Engineer: The target is a Nudix hydrolase domain-containing protein, possibly a single domain of it. Our 92-residue minibinder sits against a patch of strands and adjoining loops.

Target: MDLTFKVEQTCFNYRVGAICKHDNKILILQNEGEDYWYVPGGRVKMLENSEDALRRELAEELGVPIEVKRLIWSVESFFTLSERKFHEISFYYEVELHELPANGADHYILNEEGRTYMFKWVPVEELDAYNLQPAFIKEKVKDVSVHTEHIVLQK

Starting binder: NDDNLTPEERDALIAEIIELVFKLLEGRAASPELRAELETIIRNSTLGSRLNMKQVLAKGPPKAQKLALRFLASEVKDPAVRAAMRAAVEAQ

Computed backbone of the complex, before any changes:
């Protein structure tokens, strides 16, 4: 069971995200029909720790071995989407891929039952051209702190 | 991977992808300028990307085909050519 619940017009989410690195690029994705990009990940399940959730989500989404390096950002997010207010907790991990998805594709479409996504490897210095969410990632990924950083996104 | 294709095989694959694009667009927005931009975009991608794109454009469900076409349109540099391709994609 995913750690998500709704009370009236509010929603709580607990998510994980991966900064997948290869050759000064990160992997981002976009759902069919959406106008924003994000990083691989998903919701944490009840009684599942965040690293296990990350490994589970990435195994499904990428289909290649991963190396989880460390937790880099702990994030509290408060935002409104389609008139619903969200209170979101998310943990971001630095992840290294030694084998690339889709035969080394620099971009590819994953189409599996109920899901259609565009994946793209983007040089860190070119991220500003993308509507990558949450927006702090574009700046923070350029110079990741050696210690886990706690971030609060209010508004 | 790219190491396993001759230049002729690579050119043939690129041409095949471009023809699949124009088939799906039913010839809309076709122009020498769009064809040249698509050739550059696809040639600058990896073999893995070309194979994925071919599979999606040839055999993918309509949502995946449309996503592929939207992606290619977003990579077109000339604004007028990009706008024409985007309009053709959305007319599907």
């Amino acid at each position: 069971m995913d750690l998500t619940f709704k009370v009236e017009q509010t929603c709580f989410n607990y998510r994980v995200g991966a900064i997948c690195k290869h050759d000064n690029k990160i992997l981002i994705l976009q759902n069919e029909g959406e106008d924003y990009w994000y990083v691989p990940g998903g919701r944490v399940k009840m009684l599942e720790n965040s690293e296990d959730a990350l490994r589970r989500e990435l195994a499904e989404e990428l289909g290649v071995p991963i190396e989880v390096k460390r937790l880099i950002w702990s994030v509290e997010s408060f935002f409104t989407l389609s008139e619903r207010k969200f209170h979101e907790i998310s943990f971001y991990y630095e992840v290294e891929l030694h084998e690339l998805p889709a035969n080394g594709a620099d971009h590819y479409i994953l189409n599996e039952e109920g899901r259609t996504y565009m994946f793209k490897w983007v040089p860190v210095e070119e991220l500003d051209a993308y509507n990558l969410q949450p927006a702090f990632i574009k700046e923070k990924v350029k110079d990741v702190s050696v210690h886990t950083e706690h971030i609060v996104l209010q508004k | 991977n790219d190491d396993n294709l001759t230049p002729e095989e690579r050119d043939a694959l690129i041409a095949e992808i471009i023809e699949l694009v124009f088939k799906l667009l039913e010839g809309r927005a076709a122009s020498p300028e769009l064809r040249a931009e698509l050739e550059t975009i696809i040639r600058n991608s990896t073999l893995g990307s070309r194979l994925n794109m071919k599979q999606v454009l040839a055999k993918g469900p309509p949502k995946a085909q449309k996503l592929a076409l939207r992606f290619l349109a977003s990579e077109v540099k000339d604004p007028a050519v990009r706008a024409a391709m985007r309009a053709a994609v959305e007319a599907q």

Analyst: Every structure and outcome here comes from prediction, with no binding measured. Each step is compared with the parent, the best design so far.

Engineer: Take P61->L, in a binder loop. The proline rests against target N111.

Analyst: The calculation disfavors it. Leucine only grazes N111, and the loop may miss proline's rigidity.

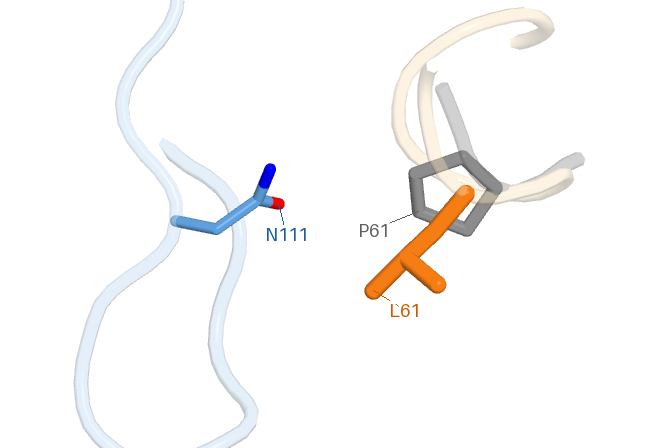
P61->L beside target N111, with the old side chain gray, the new one orange and target residues blue. The close-ups each come from a single predicted structure, whose polar contacts are dashed; a bond that most other predictions lack is treated as absent in the text.

Engineer: What about N52->E, L67->P, A68->E and R70->E? Binder N52 touches target Y108 and hydrogen-bonds to I109's backbone. L67, on helix 4, contacts target E32, I109, T116, Y117 and M118. A68 skims I109, and R70 skims E32 and G33.

Analyst: The modelled interface deteriorates sharply, leaving no reliable pose. Proline could disrupt the helix and glutamates could repel target E32, but the effects are inseparable.

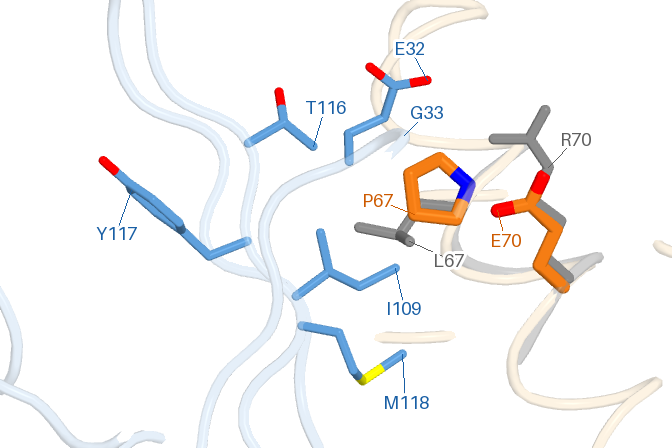
L67->P and R70->E overlaid on the parent's pose, near target E32, I109 and M118.

Engineer: And G48->M, S49->R, N52->E and F71->V? On helix 3, G48 brushes target A102, N103 and A105, while S49 hydrogen-bonds to D106 and H107. Binder F71 lies against target H107, M118 and K120.

Analyst: The predicted effect is strongly negative, with no dependable placement. Crowding on helix 3 and lost aromatic packing could both contribute.

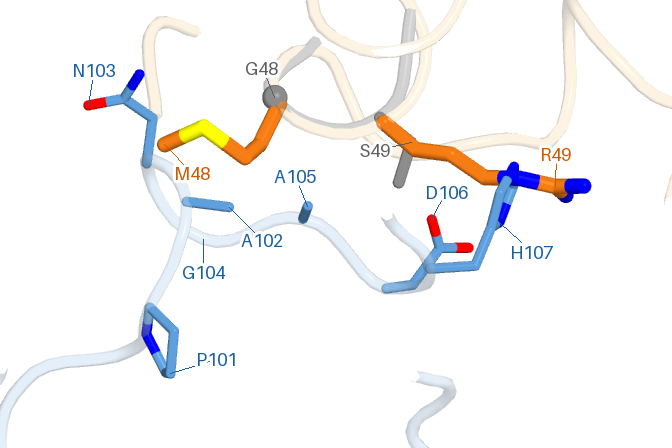
S49->R and G48->M overlaid on the parent's pose, along target P101 to H107.

Engineer: A80->K changes a helix 5 residue with no lasting target contact.

Analyst: The prediction is essentially unchanged. Lysine makes no lasting contact either.

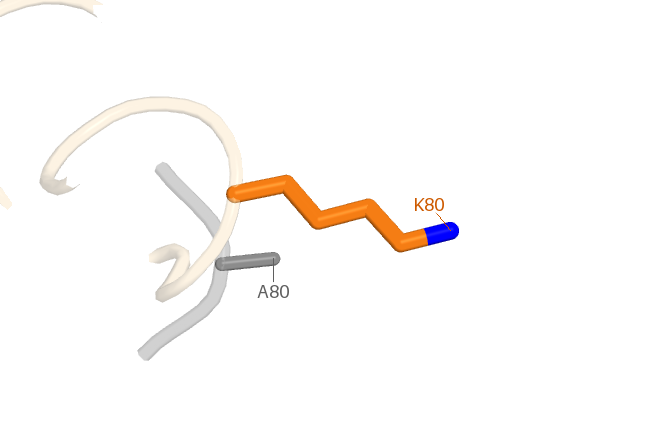
A80->K, with no target residue close enough to draw.

Engineer: How does L67->V fare, shortening the side chain that spans target E32, I109 and T116 to M118?

Analyst: The calculation is indifferent. Valine loses Y117 but keeps the rest, apparently enough hydrophobic packing.

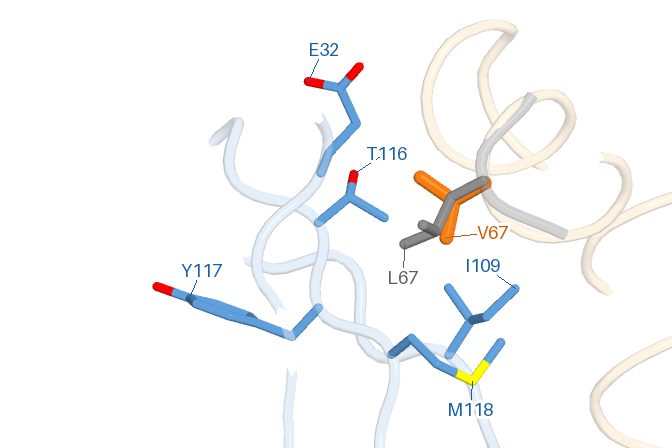
L67->V among target E32, I109, T116, Y117 and M118.

Engineer: Suppose we pair S49->L with L67->F, changing the serine bonded to target D106 and H107 and that same leucine.

Analyst: That is predicted to diminish binding greatly, and no convincing pose emerges. Leucine cannot supply serine's hydroxyl bonds, though the pair doesn't reveal which replacement matters.

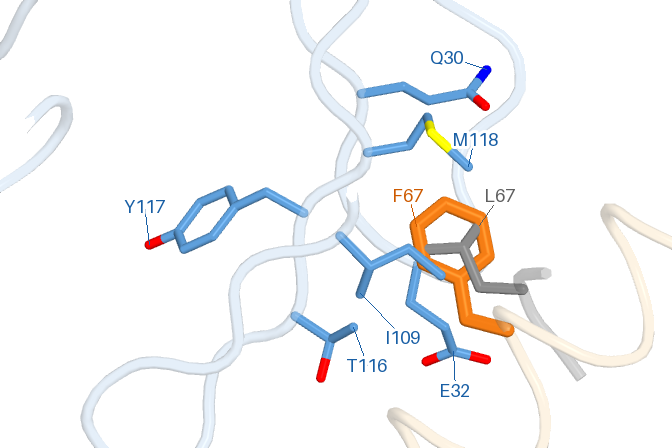
L67->F near target Q30, E32, I109 and M118.

Engineer: K63->Q replaces a helix 4 lysine that leans on target E32.

Analyst: The modelled interface holds about level. Glutamine touches target T116 instead, so the positive charge seems dispensable.

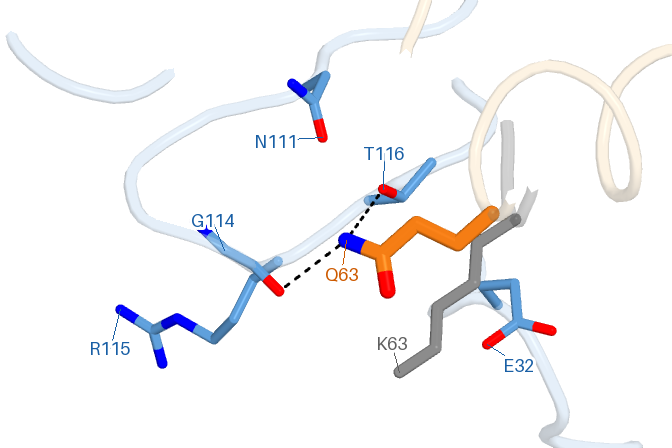
K63->Q near target E32, N111 and T116.

Engineer: Now combine G48->A with K63->Q. The glycine hardly reaches target A102, N103 and A105, and the lysine touches E32.

Analyst: The calculation favors this, making it the new parent. A48 nestles against target N103 and A105, Q63 contacts E32, and binder T46 gains a hydrogen bond to target D106. Since K63->Q alone was neutral, alanine probably makes the difference, filling a small gap and steadying its helix.

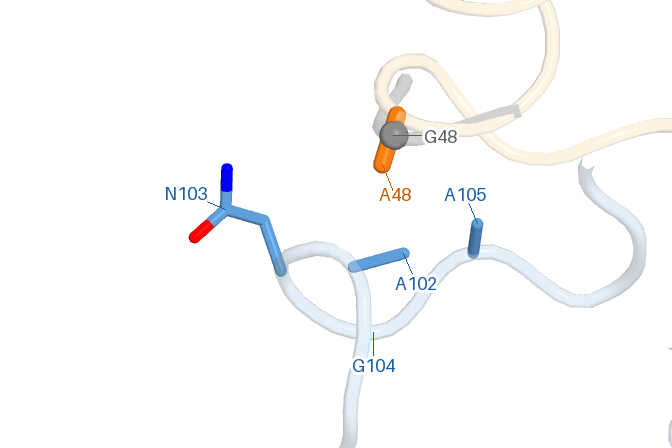
G48->A facing target A102, N103, G104 and A105.

Engineer: What of L67->M, where leucine still covers target E32, I109 and T116 to M118?

Analyst: It is predicted to boost binding and is carried forward. Methionine keeps those contacts and adds target Q30, plausibly through its longer, flexible reach.

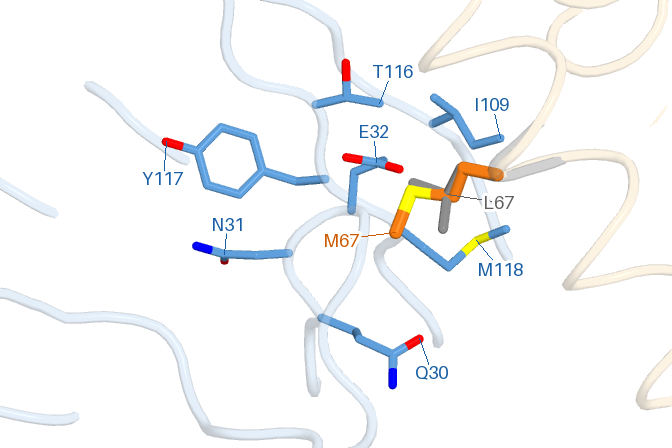
L67->M among target Q30, E32, I109 and M118.

Engineer: F71->R replaces the ring lying on target H107, M118 and K120.

Analyst: This is heavily disfavored by the calculation, which finds no trustworthy pose. Arginine probably loses the ring's packing while bringing positive charge near K120.

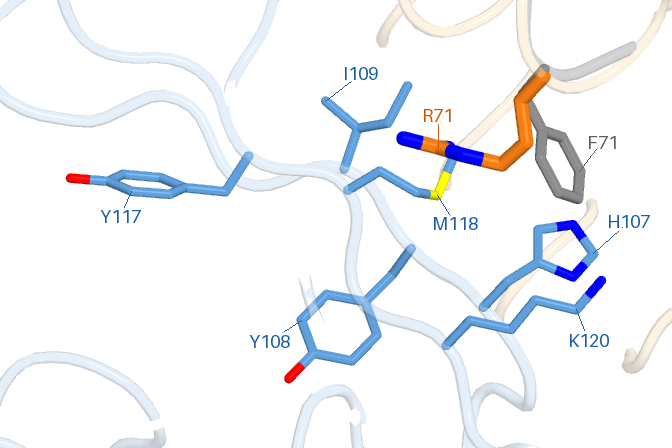
F71->R overlaid on the parent's pose, near target H107, M118 and K120.

Engineer: Consider S49->Y with N52->G. The serine bonds to target D106 and H107, the asparagine to I109's backbone.

Analyst: Predicted binding drops steeply, and the placement becomes uncertain. Tyrosine may be too bulky, and glycine has no side chain to bond with.

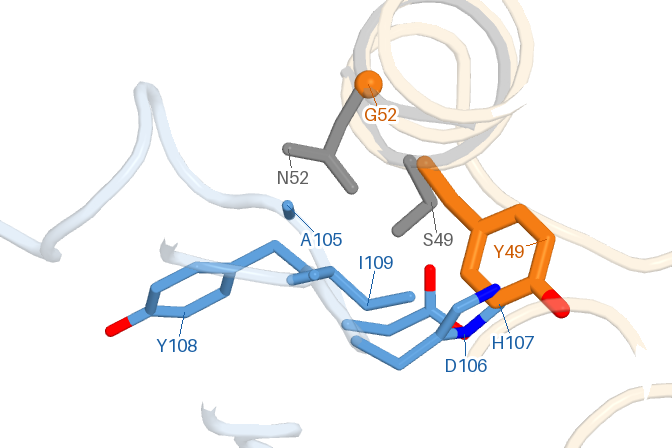
S49->Y and N52->G overlaid on the parent's pose, along target A105 to I109.

Engineer: Then S49->A, M67->E, F71->A and E75->Q? Besides that serine, these change the methionine and ring flanking target M118, and binder E75's salt bridge to target K120.

Analyst: The modelled interface deteriorates severely, with no settled pose. Hydrogen bonds, hydrophobic bulk and a charge pair go together, so no single loss explains it.

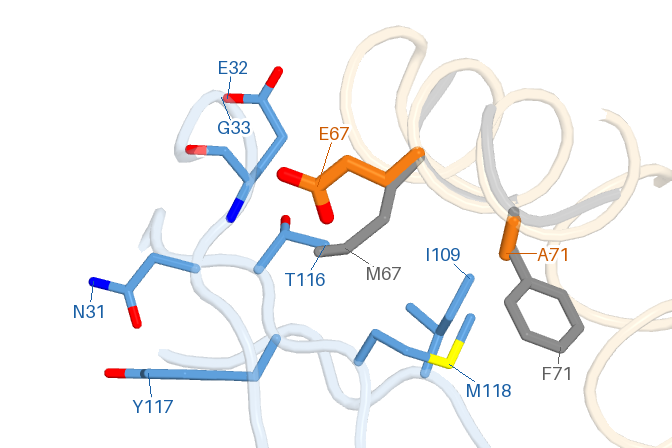
M67->E and F71->A overlaid on the parent's pose, near target E32, I109 and M118.

Engineer: How about N52->E, P61->A, Q63->A and A64->R? N52 holds target I109's backbone and P61 touches N111. Q63 contacts target E32 and now bonds to G114's backbone, while A64 grazes I109 and T116.

Analyst: The calculation strongly disfavors them and cannot place the binder reliably. Glutamate lacks asparagine's hydrogen-bond donor, and arginine may crowd the interface, but neither is isolated.

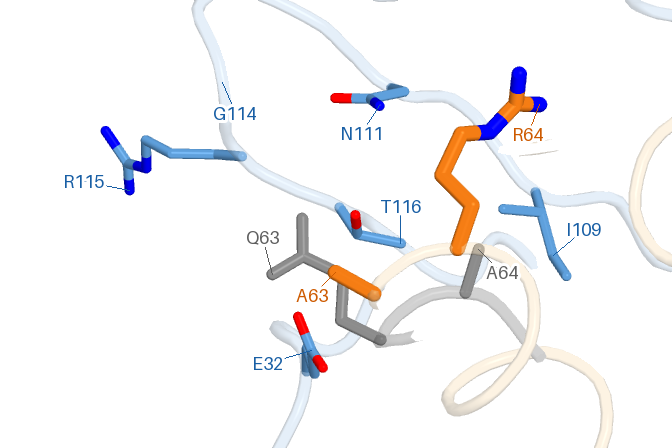
Q63->A and A64->R near target E32, I109, G114 and T116.

Engineer: Take T46->Q, M67->F, R70->G and E75->R. Loop residue T46 hydrogen-bonds to target D106, and M67 covers the patch around I109. In this parent, R70 and E75 form salt bridges with target E32 and K120.

Analyst: The predicted effect is very negative, without a credible pose. Removing both salt bridges and setting arginine opposite K120 is one possible cause.

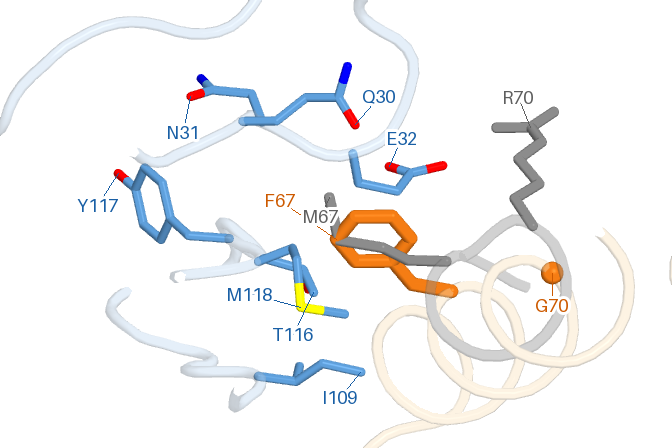
M67->F and R70->G near target Q30, E32 and M118.

Engineer: What happens with A48->F, N52->Q, M67->I and F71->V? A48 meets target N103 and A105, N52 meets Y108 and I109, and M67 and F71 flank M118.

Analyst: They are predicted to diminish binding substantially, and no firm pose remains. Phenylalanine may overfill alanine's space while valine underfills the ring's, though any of them could contribute.

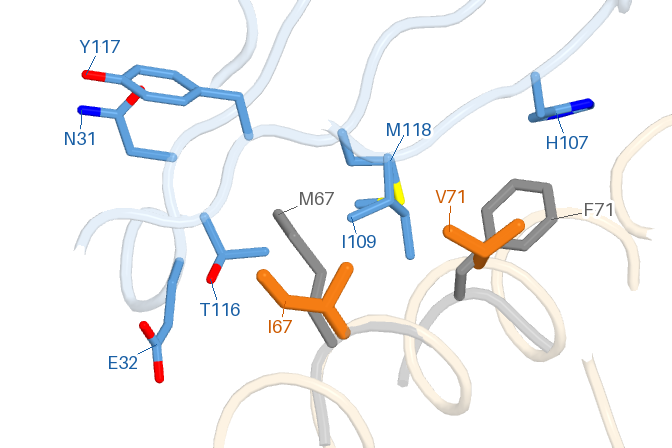
M67->I and F71->V near target E32, H107, I109 and M118.

Engineer: And S45->N, N52->M, Q63->E and F71->H? Binder S45 skims target D106 and H107. N52 and Q63 bond to the target backbone, and F71 rests on H107, M118 and K120.

Analyst: Modelled binding falls a long way, with the pose unresolved. Methionine cannot reproduce asparagine's bond, and glutamate may repel target E32, but the cause stays open.

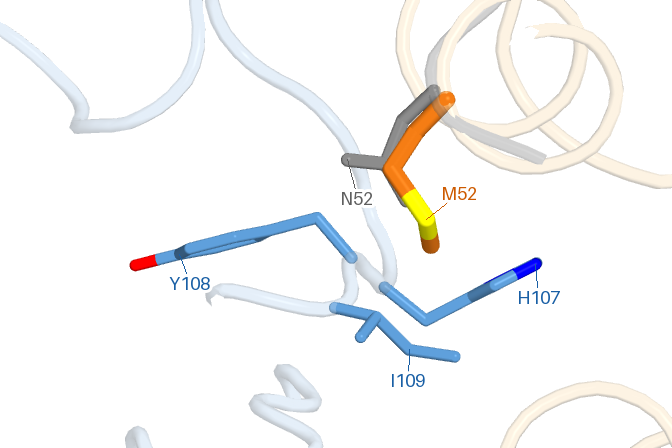
N52->M overlaid on the parent's pose, beside target H107, Y108 and I109.

Engineer: Consider T46->H, Q63->R, M67->F and F71->Y. T46 bonds to target D106, Q63 touches E32 and bonds to G114, and M67 and F71 pack around M118.

Analyst: The modelled interface improves, and this becomes the parent. H46 lies against target G104 and A105, keeping a backbone bond to D106, while R63 only brushes E32. F67 adds target N31, and Y71 retains the ring contacts while hydrogen-bonding to K120. Broader packing and that bond may help, though no replacement earns individual credit. F67 evidently can fit, so its earlier companions were the likelier problem.

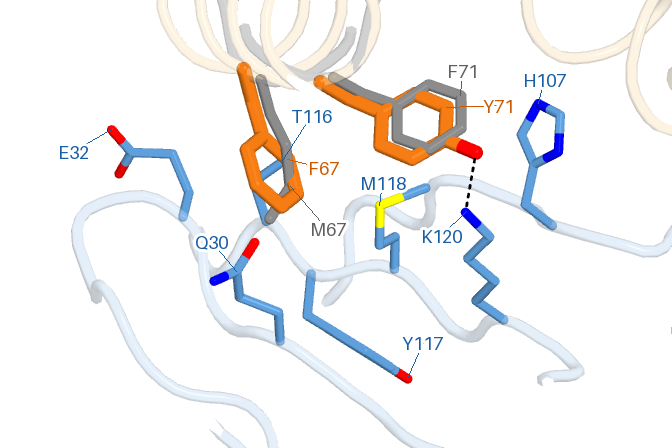
M67->F and F71->Y near target Q30, E32, H107, M118 and K120.

Engineer: S45->H changes the loop serine that lightly touches target D106 and H107.

Analyst: The calculation disfavors it by a wide margin. H45 packs against H107 and hydrogen-bonds to it, but binder H46 shifts onto D106, losing its backbone bond and its contacts with G104 and A105. The new contact seems to cost its neighbor's fit.

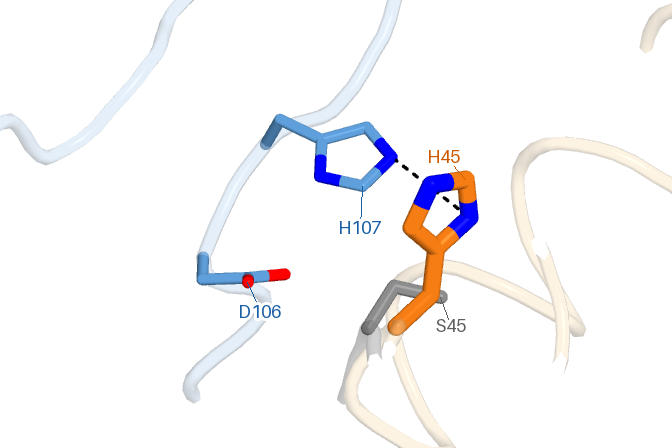
S45->H beside target D106 and H107.

Engineer: Which design comes out best?

Analyst: The one carrying T46->H, G48->A, K63->R, L67->F and F71->Y. Its predicted binding is far better than the start's, with a confidently modelled interface.

Final binder: NDDNLTPEERDALIAEIIELVFKLLEGRAASPELRAELETIIRNSHLASRLNMKQVLAKGPPRAQKFALRYLASEVKDPAVRAAMRAAVEAQ

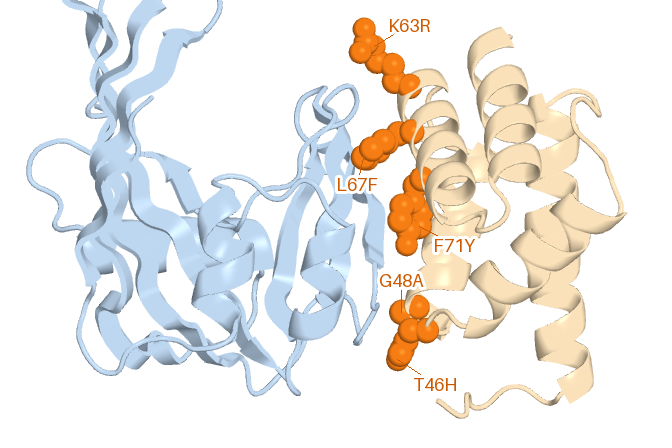
The final complex, with the target pale blue, the binder pale orange and side chains changed from the start as orange spheres.

Engineer: So what does this target want from a binder?

Analyst: The predictions favor hydrophobic bulk at binder 67, methionine or phenylalanine, over target I109 and M118, and an aromatic ring at 71 against H107 and K120. They favor alanine at 48 beside target N103 and A105, and accommodate histidine at 46 alongside.

Binder S49 and N52 supply small polar groups for the target backbone at D106, H107 and I109. Every variant changing either fared much worse in the calculation, although always with other replacements. The best model also keeps binder P61 on target N111, and R70 and E75 paired with target E32 and K120. Position 63 is more forgiving.

The predictions argue against arginine at 71, leucine at 61 and histidine at 45, and against removing several polar anchors at once.